# Exploring a nanobody's interface with a ubiquitin-like domain

The nanobody covers a surface where an exposed β-strand runs beside a helix, with nonpolar side chains between them and charged ones around the rim. This surface belongs to a ubiquitin-like domain-containing protein from Lachnospiraceae. Every structure and binding outcome here is computed, and none is measured.

Target sequence: MENIIVTVTDEAGHFSYDIEVSTKLEMNKLLNDIVEALNGYNPELFLNALRYEVVCIRTNRIIGSGDTLEDAGIWNGDILVLKRKESTYE

Starting nanobody: QVQLVESGGGLVQAGGSLRLSCAASGRTLGIILMAWFRQAPGKEREFVAAVRDDGSTNYADSVKGRFTISRDNAKNTVFLQMNSLKPEDTAVYYCAANYVYIRGRGGPEYYYWGQGTQVTVSS

A model of the two together, with the target as the first chain:
Amino acid sequence: MENIIVTVTDEAGHFSYDIEVSTKLEMNKLLNDIVEALNGYNPELFLNALRYEVVCIRTNRIIGSGDTLEDAGIWNGDILVLKRKESTYE
Amino acid sequence: QVQLVESGGGLVQAGGSLRLSCAASGRTLGIILMAWFRQAPGKEREFVAAVRDDGSTNYADSVKGRFTISRDNAKNTVFLQMNSLKPEDTAVYYCAANYVYIRGRGGPEYYYWGQGTQVTVSS
Repeated sequence: MENIIVTVTDEAGHFSYDIEVSTKLEMNKLLNDIVEALNGYNPELFLNALRYEVVCIRTNRIIGSGDTLEDAGIWNGDILVLKRKESTYE
Repeated sequence: QVQLVESGGGLVQAGGSLRLSCAASGRTLGIILMAWFRQAPGKEREFVAAVRDDGSTNYADSVKGRFTISRDNAKNTVFLQMNSLKPEDTAVYYCAANYVYIRGRGGPEYYYWGQGTQVTVSS
């Protein structure tokens, strides 16, 4: 499946959005696209893609910056959490 | 980022037809939806038509039955065939694309935009 619907949320549960995205983009590009869309939709979010890594709740694994959602085996309905990076890792 | 270039605008008499083209370049991988919007002088930009990567389409009520959106996947080009044009269709027509569609809240407010092409329909 080329496109899927996933839920994107932050770690603290301040927001939750159902979004449709391509499974073919590497996470570094996809995360930028997601953050731009969410900031445009709700300007009060002020998200910065560089501060986050993406964790799938079902797998409890970080999706690597060079991996696609397809590579990570992400399905329709999965929940992706924007988790704040530790400063020592980036 | 995707870059969009519209063409095909011009002057046409009421009842006439025009075909607009939108060529996409740059990063086209990951585009969920391409759309046409239009803006008449003194009015807000309004949705006209959209086509998704699976070929499904959606139209504003004011253009249904007169306008047809289509897509040439091989050329990353979207077309708007405008038939039975009315003076009320006079506007700058903008091509738009997005990489993310946020569900449940109407159309996306976070499109990438072309520069627009003028369509003028005389009575």

Numbering is sequential along each chain, without an antibody scheme. All mutations are in the binder, whose binding loops are CDR1, CDR2 and CDR3. Each design is made from and compared with the baseline, the best design so far, which stays the same unless mutations are carried forward.

## Design 1

Do Ile32 to Val and Tyr99 to Ser improve binding?

Prediction: No, binding is worse. In CDR1, the shorter Val32 trades packing against target Glu20 for Ser22. In CDR3, Ser99 hydrogen-bonds to target Asp33, where the tyrosine rested against it. Nearby contacts also shift, and binder Tyr112 loses its hydrogen bond to target Glu36. The smaller side chains may fill the interface less well.

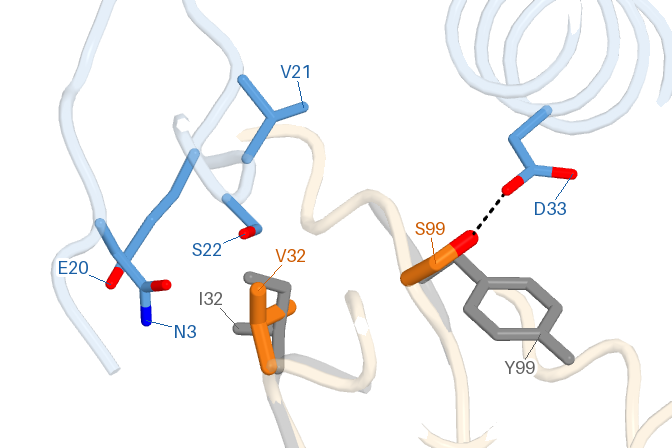
Ile32 to Val and Tyr99 to Ser near target Glu20, Ser22 and Asp33, with old side chains gray, new ones orange and target residues blue. Throughout, dashed lines are the polar contacts of just the one model drawn; some don't hold up in repeat predictions, and the text doesn't count them.

## Design 2

Do Gly30 to Lys and Ile102 to Gln compromise recognition?

Prediction: Yes, severely, and no reliable binding arrangement emerges. In the baseline, Gly30 in CDR1 grazes target Ser22 and Leu25, while Ile102 in CDR3 nestles among target Tyr17, Leu38 and Tyr41. A polar amide probably suits that hydrophobic patch poorly, though losing glycine may also matter.

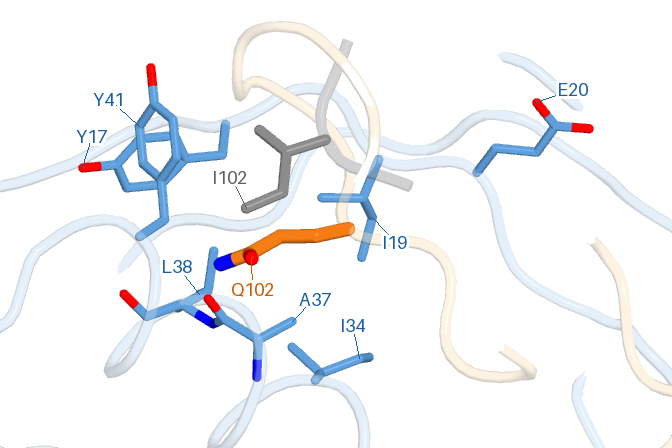
Ile102 to Gln, overlaid on the baseline pose, near target Tyr17, Leu38 and Tyr41.

## Design 3

Would a design with Arg52 to Gln and Tyr99 to Lys outcompete the baseline?

Prediction: No, it would plausibly lose by a wide margin, and its placement is uncertain. Neutral glutamine cannot reproduce the salt bridge from Arg52 in CDR2 to target Glu20. Lys99 could in principle pair with target Asp33, but no such contact can be established.

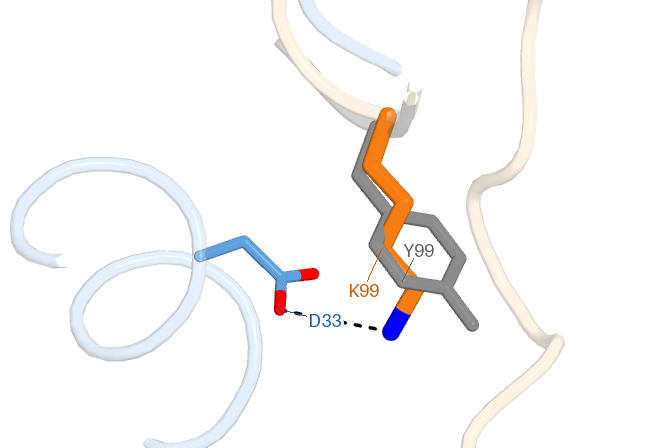
Tyr99 to Lys beside target Asp33.

## Design 4

Do Leu29 to Ile and Gly30 to Ile strengthen binding?

Prediction: No, binding is far weaker, with no dependable pose. Baseline Leu29 lies against target Leu25, which Gly30 only brushes. Two adjacent β-branched residues, bulky close to the backbone, may prevent CDR1 from adopting the shape it needs.

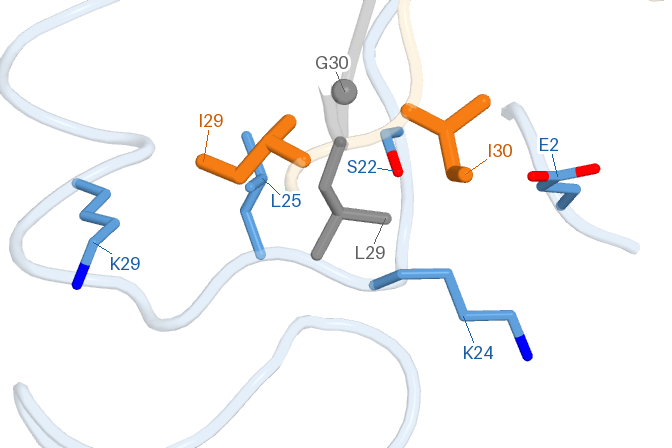
Leu29 to Ile and Gly30 to Ile, overlaid on the baseline pose, near target Ser22 and Leu25.

## Design 5

Do Leu29 to Ile and Gly30 to Val impair recognition?

Prediction: Yes, greatly, and the complex is again unresolved. Using the smaller valine at position 30 does not rescue the loop beside target Leu25. Both this design and the previous one contain Ile29, so the effects of the two positions cannot be separated.

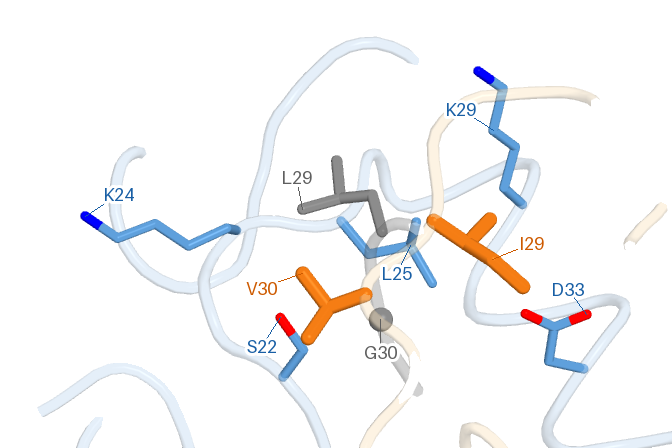
Leu29 to Ile and Gly30 to Val near target Ser22, Lys24 and Leu25.

## Design 6

Would Arg27 to Lys with Tyr101 to Arg beat the baseline?

Prediction: No, it would likely fall far behind. Lys27 in CDR1 still touches target Leu25 but loses the salt bridge to Asp33, although binder Tyr112 gains a hydrogen bond there. Arg101 in CDR3 keeps the backbone hydrogen bond to target Glu20. Lysine's shorter reach or the missing aromatic ring could contribute.

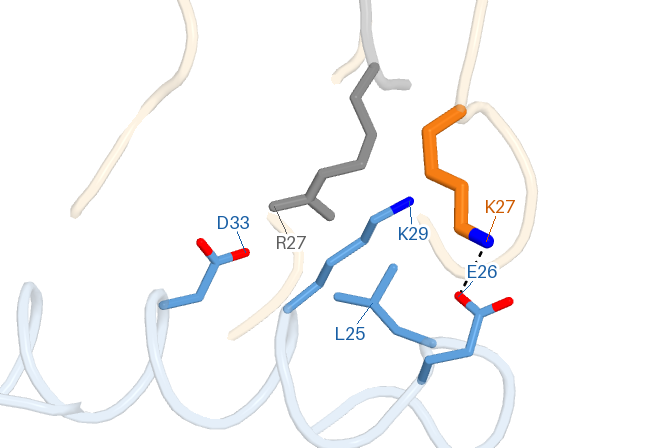
Arg27 to Lys near target Leu25, Lys29 and Asp33.

## Design 7

Do Tyr99 to Arg and Tyr112 to Asn make the nanobody bind better?

Prediction: Yes, binding improves, and both mutations are carried forward. Arg99 replaces simple packing against target Asp33 with a salt bridge, while Asn112 in CDR3 gives up the hydrogen bond to target Glu36. Binder Tyr101 gains packing against target Glu20, binder Tyr111 takes over from Tyr110 against target Ala37, and binder Arg27 leaves target Leu25. The new charge pair is a plausible source of the gain, but neither mutation is tested alone.

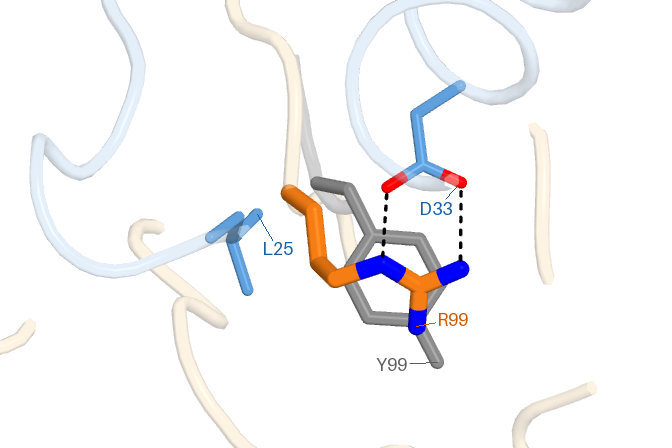
Tyr99 to Arg near target Leu25 and Asp33.

## Design 8

Do Gly30 to Ser and Tyr111 to Phe compromise recognition?

Prediction: Yes, badly, leaving no trustworthy pose. Baseline Tyr111 in CDR3 rests against target Ala37 and Gly40 and hydrogen-bonds to the Ala37 backbone. Phenylalanine lacks the hydroxyl that probably makes this bond, and even a small serine may disturb CDR1 near target Ser22.

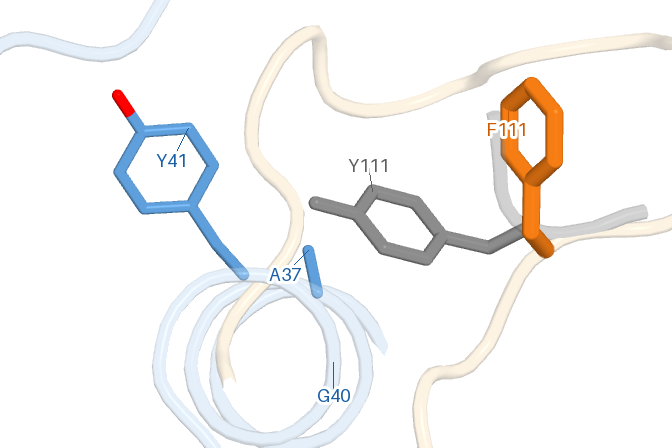
Tyr111 to Phe, overlaid on the baseline pose, near target Ala37, Gly40 and Tyr41.

## Design 9

Would Arg27 to Asp with Tyr101 to Phe outcompete the baseline?

Prediction: No, it would plausibly lose. Arg27 pairs with target Asp33 despite lying near the positive Lys29, whereas Asp27 pairs with that lysine instead. Phe101 preserves both the backbone bond and the packing with target Glu20. The new salt bridge may be worth less than the old, though the missing hydroxyl could also count.

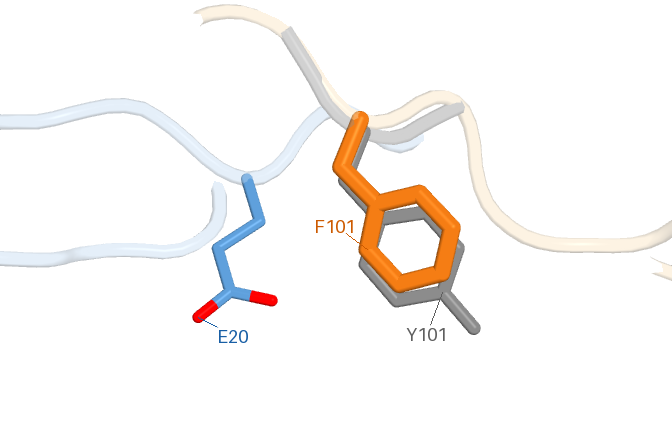
Tyr101 to Phe beside target Glu20.

## Design 10

Do Ile32 to Asn and Glu109 to Asp improve binding?

Prediction: No, binding drops sharply, and the nanobody cannot be placed reliably. Baseline Ile32 fits against target Asn3, Glu20 and Val21, and Glu109 in CDR3 leans on target Tyr41. Polar asparagine may be a poor substitute for that nonpolar packing, while aspartate keeps the charge but has less reach.

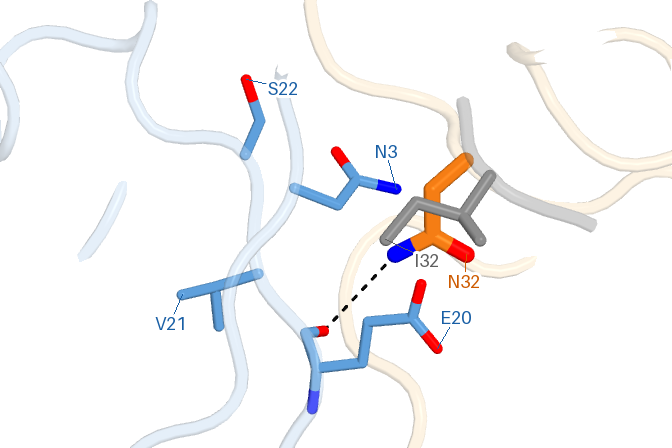
Ile32 to Asn near target Asn3, Glu20 and Val21.

## Design 11

Do Ile32 to Thr and Tyr101 to Val weaken recognition?

Prediction: Yes, recognition suffers. Thr32 hydrogen-bonds to target Asn3 and still touches Glu20, but loses Val21. Val101 retains the backbone bond to target Glu20 without the ring's packing. The added hydrogen bond apparently fails to repay these losses along the strand.

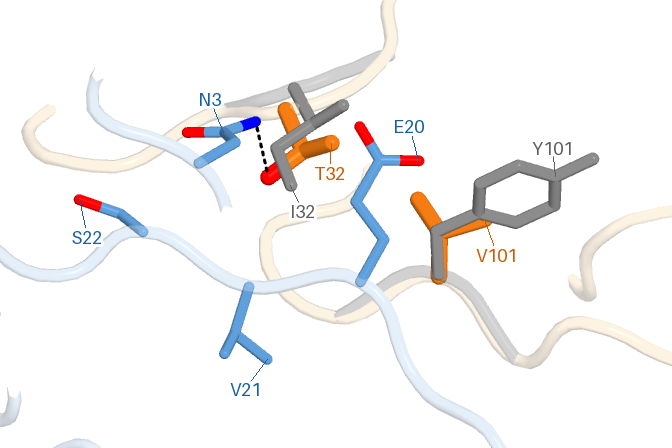
Ile32 to Thr and Tyr101 to Val near target Asn3, Glu20 and Val21.

## Design 12

Would Arg27 to Trp with Tyr111 to Ile win against the baseline?

Prediction: No, it would probably lose. Trp27 lies against target Leu25 and Lys29 but cannot form a salt bridge with Asp33. Ile111 touches target Glu36 and Ala37, losing Gly40 and the hydrogen bond to the Ala37 backbone. Nonpolar contact seems not to replace these polar links to the helix.

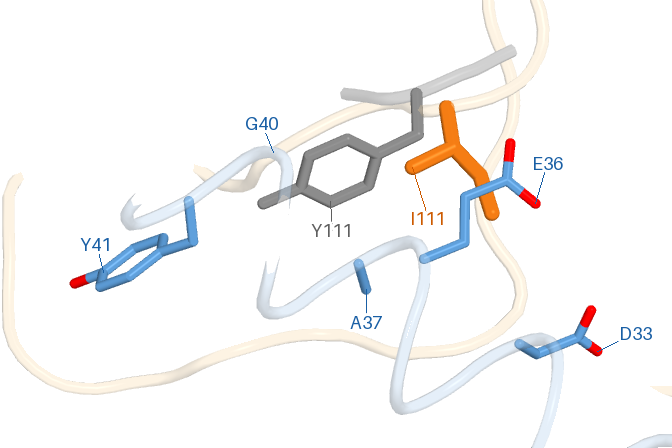
Tyr111 to Ile near target Glu36, Ala37 and Gly40.

## Design 13

Do Val100 to Tyr and Tyr111 to Met strengthen binding?

Prediction: No, binding is much worse, and no convincing complex forms. Baseline Val100 in CDR3 sits between strand and helix, surrounded by target Ile19, Val21, Asp33, Ile34 and Ala37. Tyrosine is probably too large for that space, and Met111 also removes a ring and hydroxyl beside the helix.

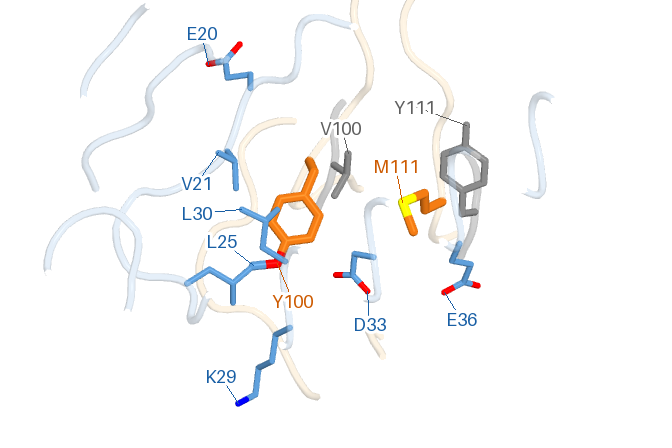
Val100 to Tyr and Tyr111 to Met with target Val21, Asp33 and Glu36.

## Design 14

Do Gly30 to Leu and Tyr101 to Trp compromise recognition?

Prediction: Yes, heavily, and the new contacts are uncertain. Leucine may distort CDR1 where glycine skims target Ser22. Tryptophan could in principle keep the backbone bond to target Glu20, but its larger ring may fit less well than tyrosine's.

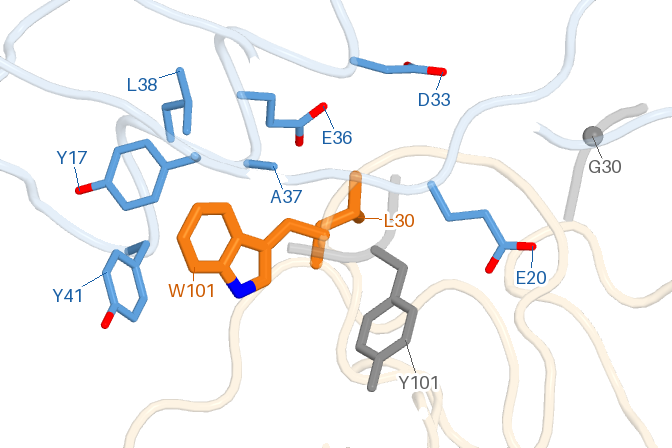
Gly30 to Leu and Tyr101 to Trp with target Tyr17, Glu20, Asp33 and Tyr41.

## Design 15

Would Arg99 to Leu with Arg103 to Leu outcompete the baseline?

Prediction: No, it would likely lose heavily. Leu99 touches target Asp33 without the salt bridge, and binder Arg27 loses its packing against target Lys29. Leu103 in CDR3 keeps arginine's contacts with target Ile5 and Asp18, including the backbone bond. This points toward position 99, although the charge lost at 103 may contribute.

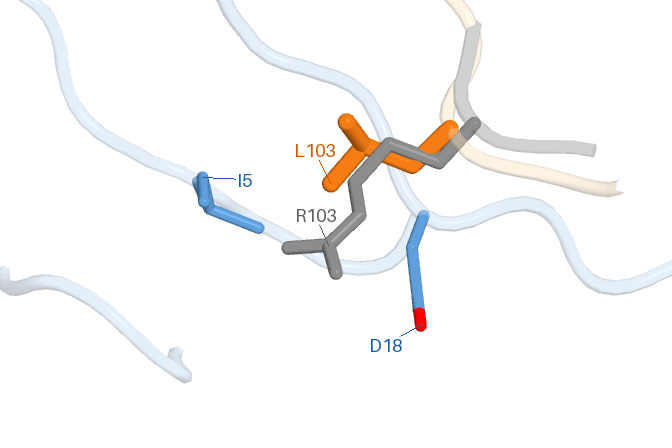
Arg103 to Leu near target Ile5 and Asp18.

## Design 16

Do Gly30 to Pro and Gly104 to Glu improve binding?

Prediction: No, binding is far poorer, with no well-defined pose. Gly30 only grazes target Ser22, as Gly104 in CDR3 does target Tyr41, so direct contacts explain little. The loops may need glycine's backbone freedom, and an added negative charge may be unwelcome on this acidic target.

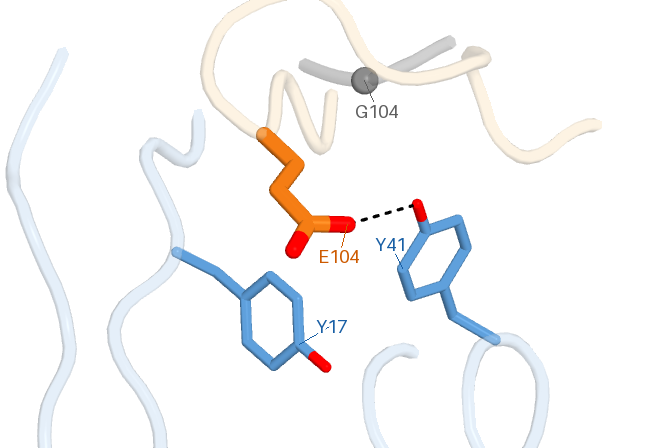
Gly104 to Glu near target Tyr17 and Tyr41.

## Design 17

Do Glu109 to Lys and Asn112 to Tyr impair recognition?

Prediction: No, recognition improves, and both mutations are carried forward. Lys109 gives up glutamate's contact with target Tyr41 and finds no stable partner. The restored Tyr112 brushes target Asp33 and Glu36, where asparagine had no lasting contact. Binder Arg99 gains packing against target Leu25 and Asp33, and binder Tyr111 against target Glu36. Better charge complementarity or a better-seated CDR3 could explain the gain, which the mutated residues' own contacts do not.

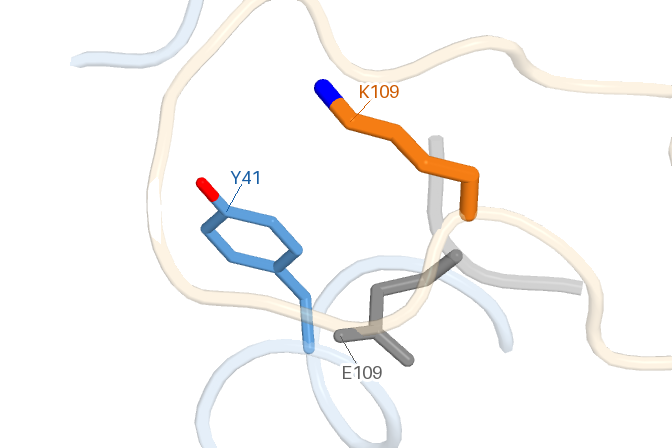
Glu109 to Lys with target Tyr41.

## Design 18

Would Ile32 to Pro with Arg99 to Lys beat the baseline?

Prediction: No, it would plausibly trail far behind, and its binding position is unclear. Proline restricts the backbone where Ile32 meets target Glu20 and Val21. Lysine keeps the positive charge but may not match arginine's combination of packing against target Leu25 and pairing with Asp33.

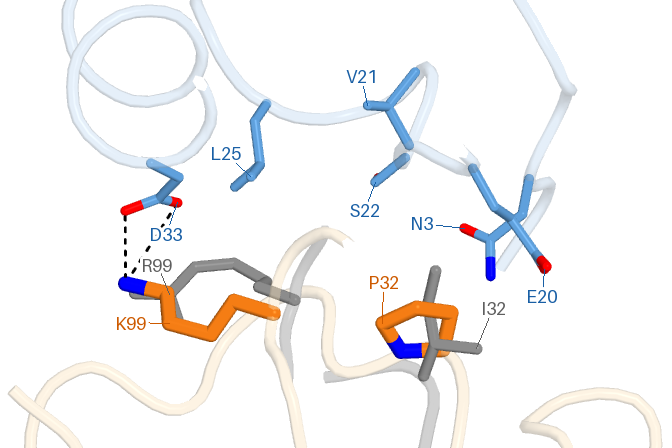
Ile32 to Pro and Arg99 to Lys near target Glu20, Val21, Leu25 and Asp33.

## Design 19

Do Arg52 to Asn and Tyr111 to Lys make the nanobody bind better?

Prediction: No, it binds far worse. Asn52 replaces the salt bridge to target Glu20 with hydrogen bonds to Asn3 and Glu20. Lys111 gains a salt bridge to target Glu36 but leaves Ala37. Binder Arg103 now pairs with target Glu20, yet binder Arg27 and Arg99 lose packing, and binder Asp53 approaches the like-charged target Glu2. The new salt bridges apparently cannot offset the wider disruption.

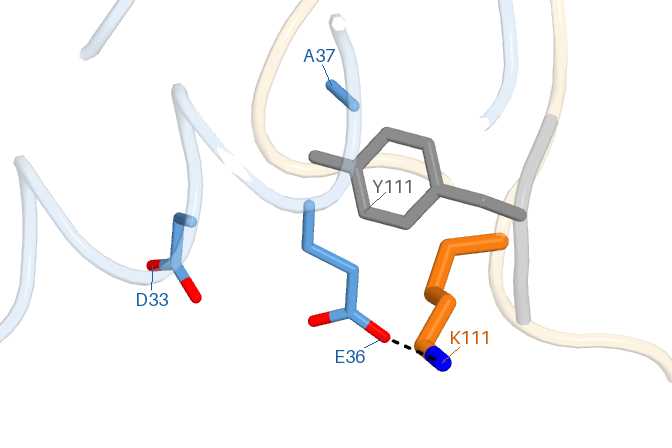
Tyr111 to Lys near target Asp33, Glu36 and Ala37.

## Which design comes out best?

Design 17 is the best overall and is predicted to bind far better than the starting nanobody, with a confidently modelled interface. Because position 112 returns to tyrosine, its net mutations are Tyr99 to Arg and Glu109 to Lys.

Final nanobody: QVQLVESGGGLVQAGGSLRLSCAASGRTLGIILMAWFRQAPGKEREFVAAVRDDGSTNYADSVKGRFTISRDNAKNTVFLQMNSLKPEDTAVYYCAANRVYIRGRGGPKYYYWGQGTQVTVSS

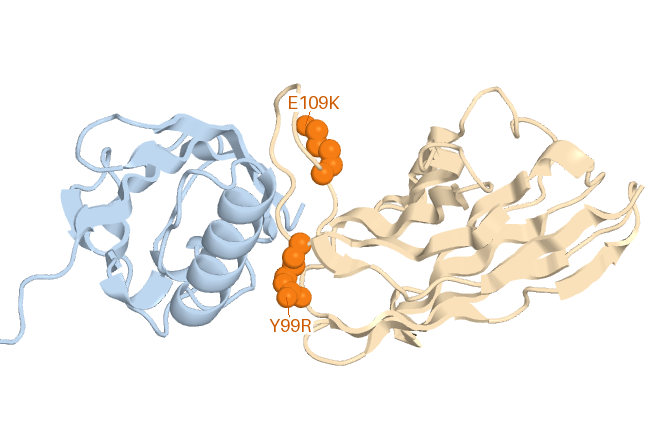
The final complex, with the target pale blue, the binder pale orange and the changed side chains, Arg99 and Lys109, as orange spheres.

## What does this target want from a binder?

The predictions favor a CDR3 that fills the space between strand and helix with aliphatic side chains: compact Val100 against target Ile19, Val21 and Ile34, and Ile102 against target Leu38 and Tyr41. Binder positions 101 and 103 form backbone hydrogen bonds with target Glu20 and Asp18, while binder Tyr101, Ile32 and Leu29 add packing along the strand and adjoining loop.

Around that core, they favor arginines facing acidic residues, with binder Arg27 and Arg99 at target Asp33 and binder Arg52 at target Glu20. They also favor binder Tyr111 against the helix, and Lys109 together with Tyr112 at the edge.

The changes to avoid appear to be bulk at binder position 100, polar residues at 32 or 102, and replacement of those three arginines, even by lysine. Gly30 also looks worth keeping, since every design that replaces it loses a reliable pose despite its slight contact with the target. All mutations come in pairs, so these preferences at single positions remain inferences.